# Mutating an antibody Fv against a Methanospirillum protein adenylyltransferase

The target is a protein adenylyltransferase from Methanospirillum: MTSAIKPEAIFSPLHQSLNVVKERYHVDKLAIFGSCARGDAHDDSDIDILVDFAPGADLLDLSGLKLYYEDIFGRAVDVVPRRAIREELRCNTCRCDRHMRKNFNI

The starting Fv, with its heavy (HC) and light (LC) chains each numbered sequentially, is: VH: EVKLVESGGGLVQPGGSLRLACATSGFTFSNFSLSWVRQPPGKALEWLGFIRRKRYGYTTEYSASVKGRFTISRDNSQSSLYLQMNTLRAEDSATYYCARNLNVAGQASDYWGQGTLVTVSA VL: DIVMTQSPSSLAVSAGEKVTMNCKSSQSVVYGNNGVQVLAWYQQKPGQSPKLLIYWVNVRDSGVPDRFTGSGSGTDFALTISSVQAEDLAVYYCKQSTSPHTFGGGTKLEIK

The two are predicted to dock like this:
């Protein structure tokens, strides 16, 4: 796998880790989106993960989850909450445009 | 398109030193971790160590069998990986492979060179 | 170091048969405590360099035929070839990539 990253390469570790992240980071659901979901990701593409957090999640859960998956995948991971965790904790630097239109639930 | 080519193998006496090179092309070298793996004739593959990509500061890990004797390095301007082998022993006789590690595959090695033979013999 | 034990060490089957080979780790192959298993399978045909088949336990690398399936969890893993072809003559290695990385001893597959 030289230039294209198959969605299955992302799905398998996400599936394997789901119970851990639910407990540790108050995750409800995970999905992939962006170039990885479309099948046109390349060697240096970020991995884009869409997250539904459970009630009571905070910014530390968001940042912790990002670091957790960056450690697993060894590359940049962009964690985007589908809903605001809290208004004051909303991610203002995320690009949540048309990449959110196509995603694959875990 | 992705290529890795090992060189520098040969005959060396016990206690000697040898430097292997792995020339790469067809990918952005600094974005990948790279491994050295050896295989004695007729035997199993043995992982020797790897050097991490730019994101992780090019740090190294080694197997216990070679730690302290072998040094992995990279020259990112020449897209080249190196293995410096010191204090060689007969049991270091093997074909030596370099391989590219794929981060999104848990450091699985997706491309390999053809190997270079090292023979340590009196 | 995690010891990877493969079985059988060799086998011979007829083309079209189903083959399962096993890989057992001496301890968990989960990286850190994150729940994710770093287990791969490699094929080495006679006179060739190894080729990646399977990673993350069960994900086929690009261009690997569907007849190759990885499975397992905990310390017990398997590679299954659903209908063996003549070109599948090779030694198969499992590998774990925690710290340090280790290979199994290999399973040699011959076609009768």
């Amino acid at each position: 796998m030289t230039s294209a990253i198959k969605p299955e390469a992302i799905f398998s570790p996400l599936h394997q880790s789901l119970n851990v992240v639910k407990e540790r980071y108050h995750v409800d659901k995970l999905a992939i989106f962006g170039s990885c979901a479309r099948g046109d990701a390349h060697d240096d593409s970020d991995i884009d993960i869409l997250v539904d957090f459970a009630p009571g999640a905070d910014l530390l859960d968001l940042s912790g989850l990002k670091l957790y998956y960056e450690d697993i995948f060894g590359r940049a991971v962009d964690v985007v909450p589908r809903r605001a965790i809290r208004e004051e904790l909303r991610c203002n630097t995320c690009r949540c445009d048309r990449h959110m239109r196509k995603n694959f639930n875990i | 398109e992705v290529k890795l080519v090992e060189s520098g193998g040969g005959l060396v006496q016990p206690g000697g030193s040898l430097r292997l090179a792995c020339a790469t092309s067809g990918f952005t070298f600094s974005n990948f971790s790279l491994s050295w793996v050896r295989q004695p004739p007729g035997k199993a593959l043995e992982w020797l160590g790897f050097i991490r990509r730019k994101r992780y500061g090019y740090t190294t890990e080694y197997s216990a069998s070679v730690k302290g004797r072998f040094t992995i390095s990279r020259d990112n301007s020449q897209s080249s990986l190196y293995l410096q082998m010191n204090t060689l022993r007969a049991e270091d006789s093997a074909t030596y492979y370099c391989a590219r590690n794929l981060n999104v595959a848990g450091q699985a090695s997706d491309y390999w060179g053809q190997g270079t033979l090292v023979t340590v013999s009196a | 170091d995690i010891v990877m034990t493969q079985s059988p060490s060799s086998l011979a089957v007829s083309a079209g048969e189903k083959v399962t080979m096993n890989c057992k780790s001496s301890q968990s192959v989960v990286y850190g405590n994150n729940g994710v298993q770093v287990l791969a399978w490699y094929q080495q045909k006679p006179g060739q360099s190894p080729k990646l088949l399977i990673y993350w336990v069960n994900v086929r690398d690009s261009g690997v035929p569907d007849r190759f399936t990885g499975s397992g969890s905990g310390t017990d893993f398997a590679l299954t070839i659903s209908s063996v072809q003549a070109e599948d003559l090779a030694v198969y290695y499992c590998k774990q990539s925690t710290s340090p990385h280790t290979f199994g001893g290999g399973t040699k597959l011959e076609i009768k």

All structures and binding effects here are computed predictions, not measurements.

## Design 1: HC N31H, LC Y31Q and LC V59E

HC N31 and LC Y31 only graze target D44 and D71, respectively, while LC V59 rests against target E8. Replacing all three is predicted to destabilize the complex severely, so we keep the starting design. The variant has no reliable pose. A glutamate beside target E8 could be repelled, though the other mutations may share the blame.

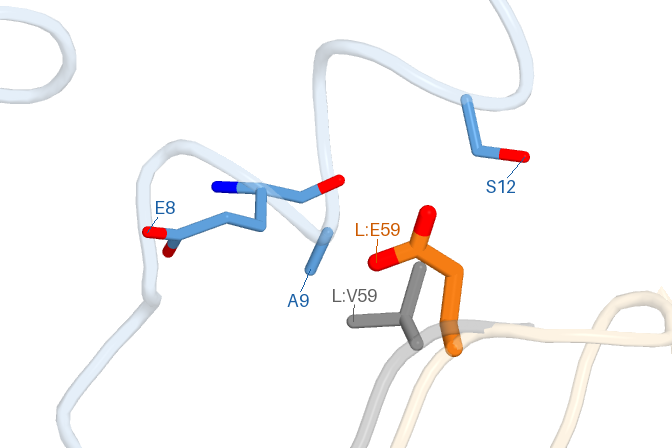
LC V59E near target E8, A9 and S12, with the old side chain gray, the new one orange and target residues blue. Here and below, any dashes link polar atoms that lie close in one sampled model; some don't hold up in repeat predictions, and the text doesn't count them.

## Design 2: HC N103G and LC Y31P

HC N103, in CDR-H3, lies against target G74, and LC Y31 is at the fringe by target D71. This pair gives a better predicted binder and becomes the best design so far.

The glycine merely brushes target I72 and F73, and the proline makes no lasting contact. Elsewhere, HC V104 reaches target I10 and LC W56 packs against target S12 and F73, although LC N58 loses its hydrogen bond to S12. The gain may come from the loops settling differently, but neither mutation can be credited alone.

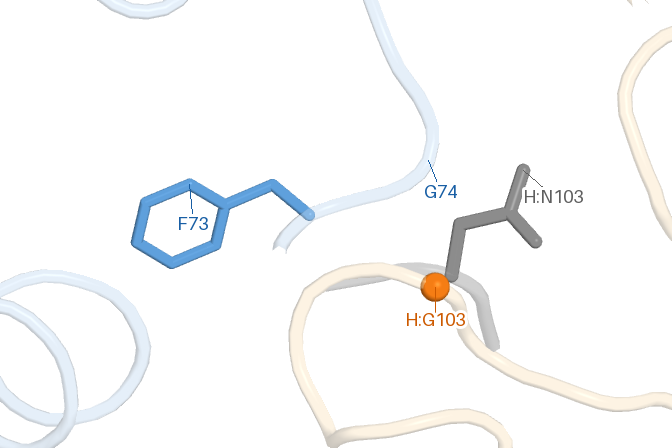
HC N103G beside target F73 and G74.

## Design 3: HC R55A, LC N33I and LC N34W

HC R55 forms a salt bridge with target E70 and leans on R75 and A76. LC N33 and LC N34 make backbone hydrogen bonds to target R24 and Y68, respectively, and LC N34 also packs against Y68 and I72.

By the model, the variant is far less likely to bind than design 2, and no dependable pose emerges. Alanine cannot make the salt bridge, and bulky side chains may disturb the CDR-L1 backbone.

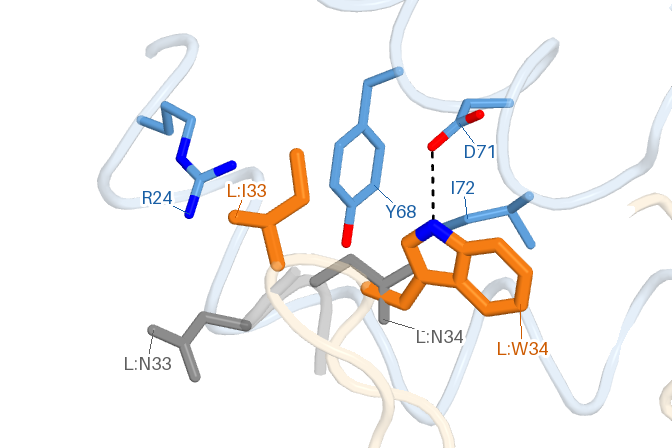
LC N34W and LC N33I with target R24, Y68, D71 and I72.

## Design 4: HC R100P

HC R100 pairs with target D43 in the starting complex but has no persistent target contact in design 2. Proline here is predicted to be strongly deleterious, and the Fv cannot be placed with confidence. Lost contacts do not explain this. The residue sits at the base of CDR-H3, where proline probably distorts the loop's support.

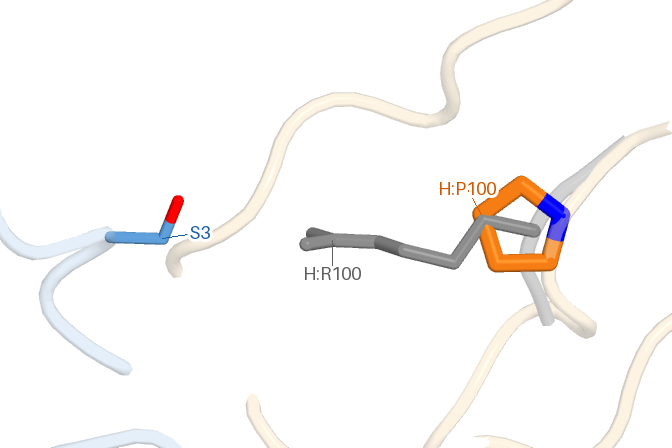
HC R100P overlaid on the earlier design's pose, with target S3.

## Design 5: HC V104N, LC G35L and LC W56L

HC V104 nestles among target I5, A9, I10 and R75, while LC G35 skims Q16, S17 and V20. LC W56 covers target A9, S12, P13, I72 and F73, with hydrogen bonds to A9 and Q16.

Together these mutations are predicted to weaken binding greatly, leaving no trustworthy pose. Asparagine seems ill suited to the valine's largely nonpolar site, and leucine offers neither the breadth of an indole nor its hydrogen-bond donor.

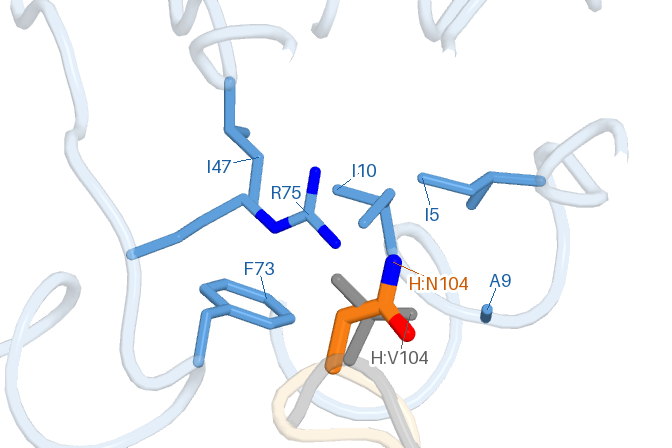
HC V104N overlaid on the earlier design's pose, among target I5, A9, I10, F73 and R75.

## Design 6: LC N34D and LC W56F

LC N34 sits against target Y68 and I72, and the broad contacts of LC W56 include a hydrogen bond to the target A9 backbone. Though conservative, the pair makes a much poorer predicted binder, with an uncertain pose. Phenylalanine lacks the indole NH, and aspartate brings charge to a hydrophobic surface near target D71. Either could be responsible.

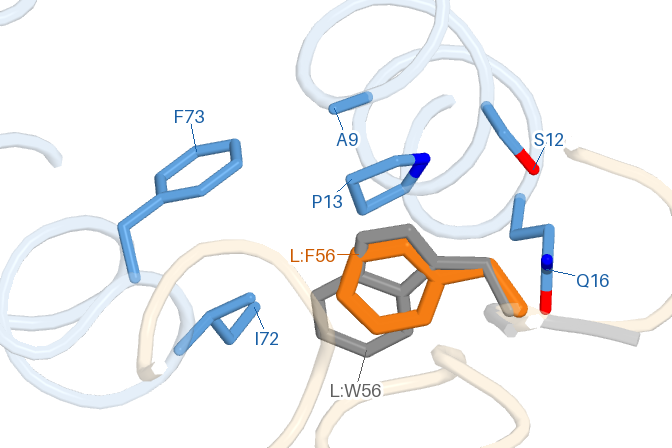
LC W56F with target A9, S12, P13, Q16, I72 and F73.

## Design 7: HC N31L, HC Y56E and LC N34H

HC N31 now touches target D44, HC Y56 lies on G74 and hydrogen-bonds to the E70 backbone, and LC N34 meets Y68 and I72. The combination is predicted to destabilize the complex, so design 2 stays.

The leucine and histidine preserve their predecessors' contacts, whereas HC E56 disengages. Losing the ring over target G74 is the likeliest cost, since a glycine leaves backbone exposed for a flat side chain to cover.

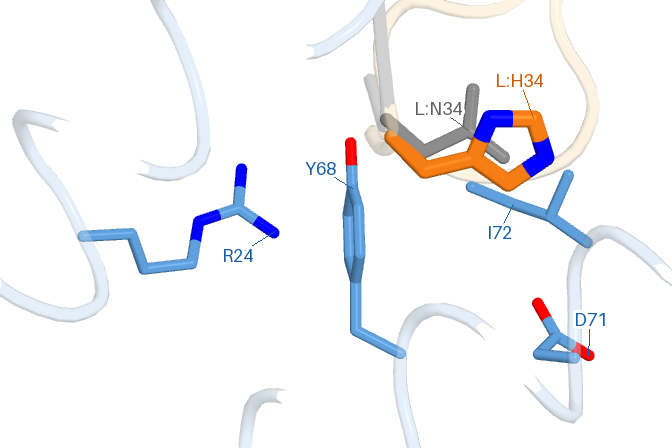
LC N34H near target R24, Y68, D71 and I72.

## Design 8: HC G103P

HC G103 has only glancing contact with target I72 and F73. Proline is predicted to be beneficial, making this the best design so far.

The ring packs against target G74, although HC V104 lets go of I10 and R75, and LC W56 leaves F73. With only one mutation, the gain belongs to the proline, which may both fill space and stiffen CDR-H3.

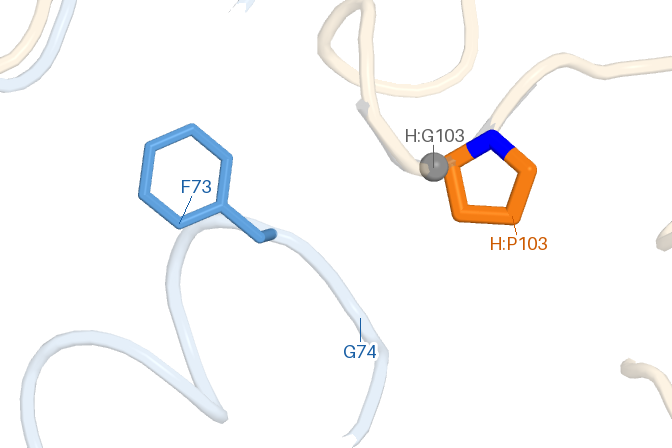
HC G103P beside target F73 and G74.

## Design 9: HC R53Y, LC N34F and LC V59Y

HC R53 forms a salt bridge with target D44 and a hydrogen bond to the G74 backbone. LC N34 still contacts target Y68 and I72, and LC V59 contacts E8. With aromatics at all three, the Fv is much less likely than design 8 to bind, by the model. Crowding is plausible, but without a credible pose I cannot say where.

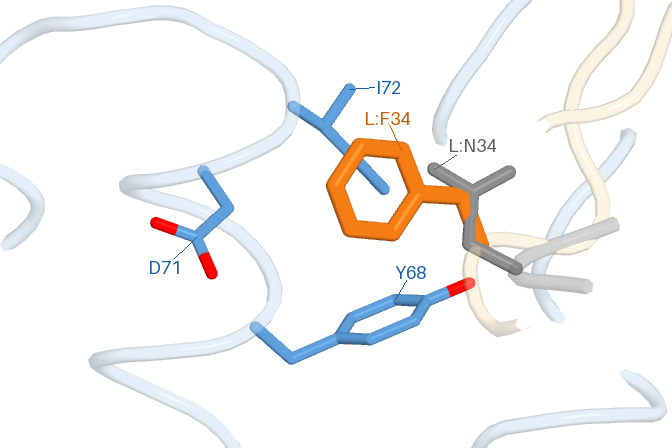
LC N34F with target Y68, D71 and I72.

## Design 10: HC N31E, HC R53T and HC R55N

HC N31 brushes target D43 and D44, while HC R53 and HC R55 pair with D44 and E70, respectively. These mutations are predicted to weaken binding and are dropped.

Neither the threonine nor the asparagine holds on to the target, and HC E31 lands close to target D44. Removing positive charge while adding negative charge probably suits this acidic area poorly.

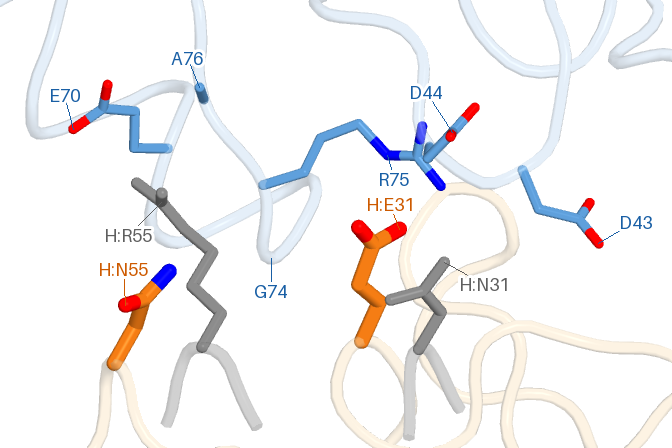
HC R55N and HC N31E with target D43, D44, E70, G74 and R75.

## Design 11: HC R53G, LC R60L and LC D61W

HC R53 engages target D44 and G74. LC R60 makes a backbone hydrogen bond to target K6, which LC D61 hardly reaches. The set is predicted to be neutral, and design 8 remains the best design so far.

LC L60 keeps the backbone bond, the glycine and tryptophan make no stable contact, and HC R55 moves onto target G74. The HC R53 salt bridge therefore looks dispensable, unless the other changes compensate.

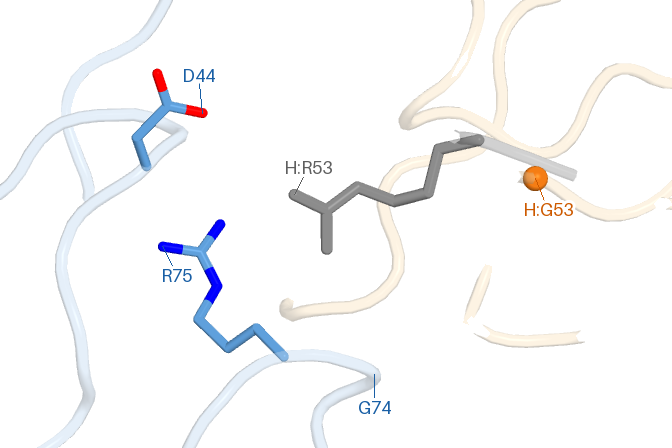
HC R53G near target D44, G74 and R75.

## Design 12: HC Y56D, LC N34A and LC V59S

HC Y56 covers target G74, LC N34 packs against Y68 and I72, and LC V59 against E8. The result is a far poorer predicted binder.

The aspartate loses contact, and the alanine keeps the backbone bond to target Y68 but packs only against I72. The HC R55 salt bridge and the LC R60 backbone bond also disappear. A new hydrogen bond from LC S59 to the target E8 backbone apparently cannot offset these losses.

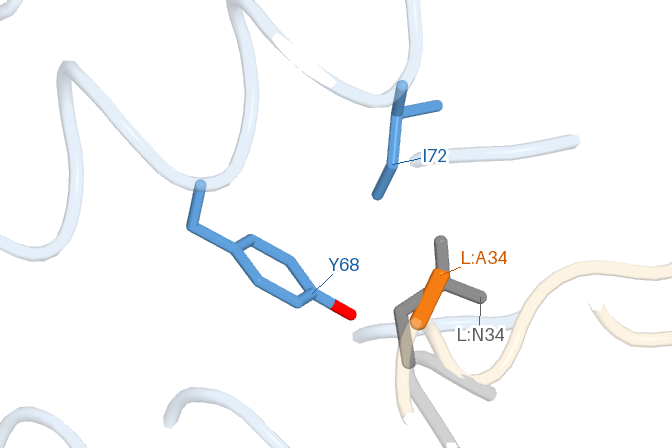
LC N34A with target Y68 and I72.

## Design 13: HC Y56N, LC Y55G and LC S62E

HC Y56 rests on target G74, the framework residue LC Y55 rests on A9, and LC S62 grazes K6. The model finds this variant less likely to bind than design 8.

Both tyrosine contacts vanish, and LC E62 remains marginal to target K6, forming no salt bridge. The lost aromatic packing is the probable cause.

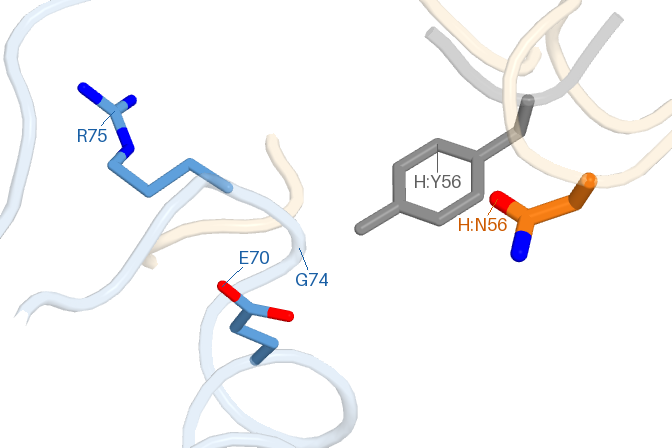
HC Y56N near target E70, G74 and R75.

## Design 14: HC V104L and LC G35Q

HC V104 touches target I5, and LC G35 lies lightly along Q16, S17 and V20. Enlarging both is predicted to be highly deleterious, and the pose becomes unreliable. The valine's site may be tight, or CDR-L1 may need its glycine. As in design 5, both positions change together, so we cannot separate them.

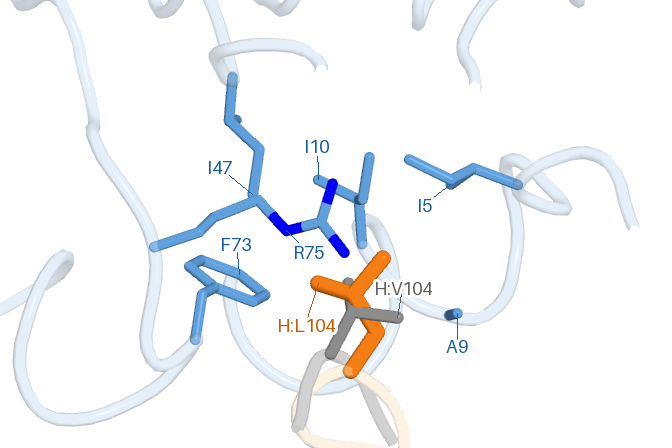
HC V104L among target I5, A9, I10, F73 and R75.

## Design 15: HC R53S, HC P103N and LC Q37N

HC R53 contacts target D44 and G74, HC P103 packs against G74, and LC Q37 hydrogen-bonds to Q16 through backbone and side chain. This combination is predicted to strengthen binding over design 8 and is kept.

The serine has no lasting contact, and the restored HC N103 only skims target I72, F73 and G74. LC N37 maintains the bonds to target Q16 with a shorter side chain, and HC V104 regains R75. These contacts do not clearly explain the gain or identify which mutation provides it.

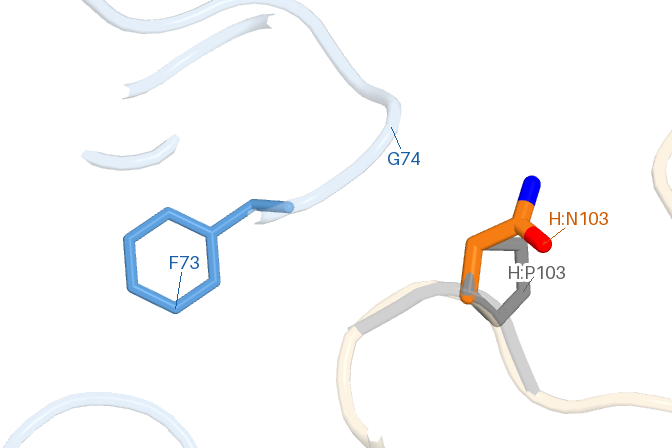
HC P103N beside target F73 and G74.

## The resulting Fv

Design 15 is the best overall: VH: EVKLVESGGGLVQPGGSLRLACATSGFTFSNFSLSWVRQPPGKALEWLGFIRSKRYGYTTEYSASVKGRFTISRDNSQSSLYLQMNTLRAEDSATYYCARNLNVAGQASDYWGQGTLVTVSA VL: DIVMTQSPSSLAVSAGEKVTMNCKSSQSVVPGNNGVNVLAWYQQKPGQSPKLLIYWVNVRDSGVPDRFTGSGSGTDFALTISSVQAEDLAVYYCKQSTSPHTFGGGTKLEIK

It differs from the start by HC R53S, LC Y31P and LC Q37N. It is a far better predicted binder, with a confidently modeled interface.

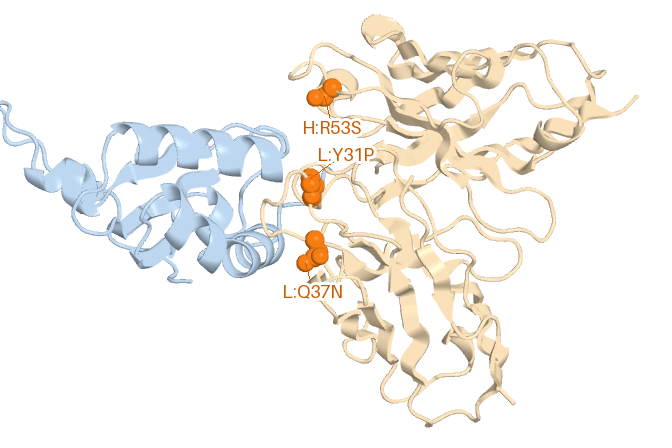
The whole final complex, with the target pale blue, the Fv pale orange and side chains that differ from the start as orange spheres.

## What the target wants

The predictions favor preserving the light-chain contacts with the target's helices, though most evidence comes from combined mutations. LC W56 supplies a large aromatic that can donate a hydrogen bond, covering target A9, P13 and I72, with LC Y55 and LC V59 alongside. CDR-L1 does best with compact, uncharged residues: LC N33 by target R24, LC N34 on Y68 and I72, glycine at LC 35, LC V36 on P13, Q16 and S17, and an amide at LC 37 for Q16.

On the heavy chain, they favor a small hydrophobe at HC 104 against target I5 and R75, and tyrosine at HC 56 over G74. Arginine is preferred at HC 55, although its salt bridge to target E70 is absent from the final model. HC 53 can be small, and HC 103 accepts asparagine, glycine or proline, depending on context.

The predictions argue against proline at HC 100 and, less directly, against acidic side chains facing target E8, D44 or E70, added bulk at LC 34 and LC 35, and removing the interface aromatics.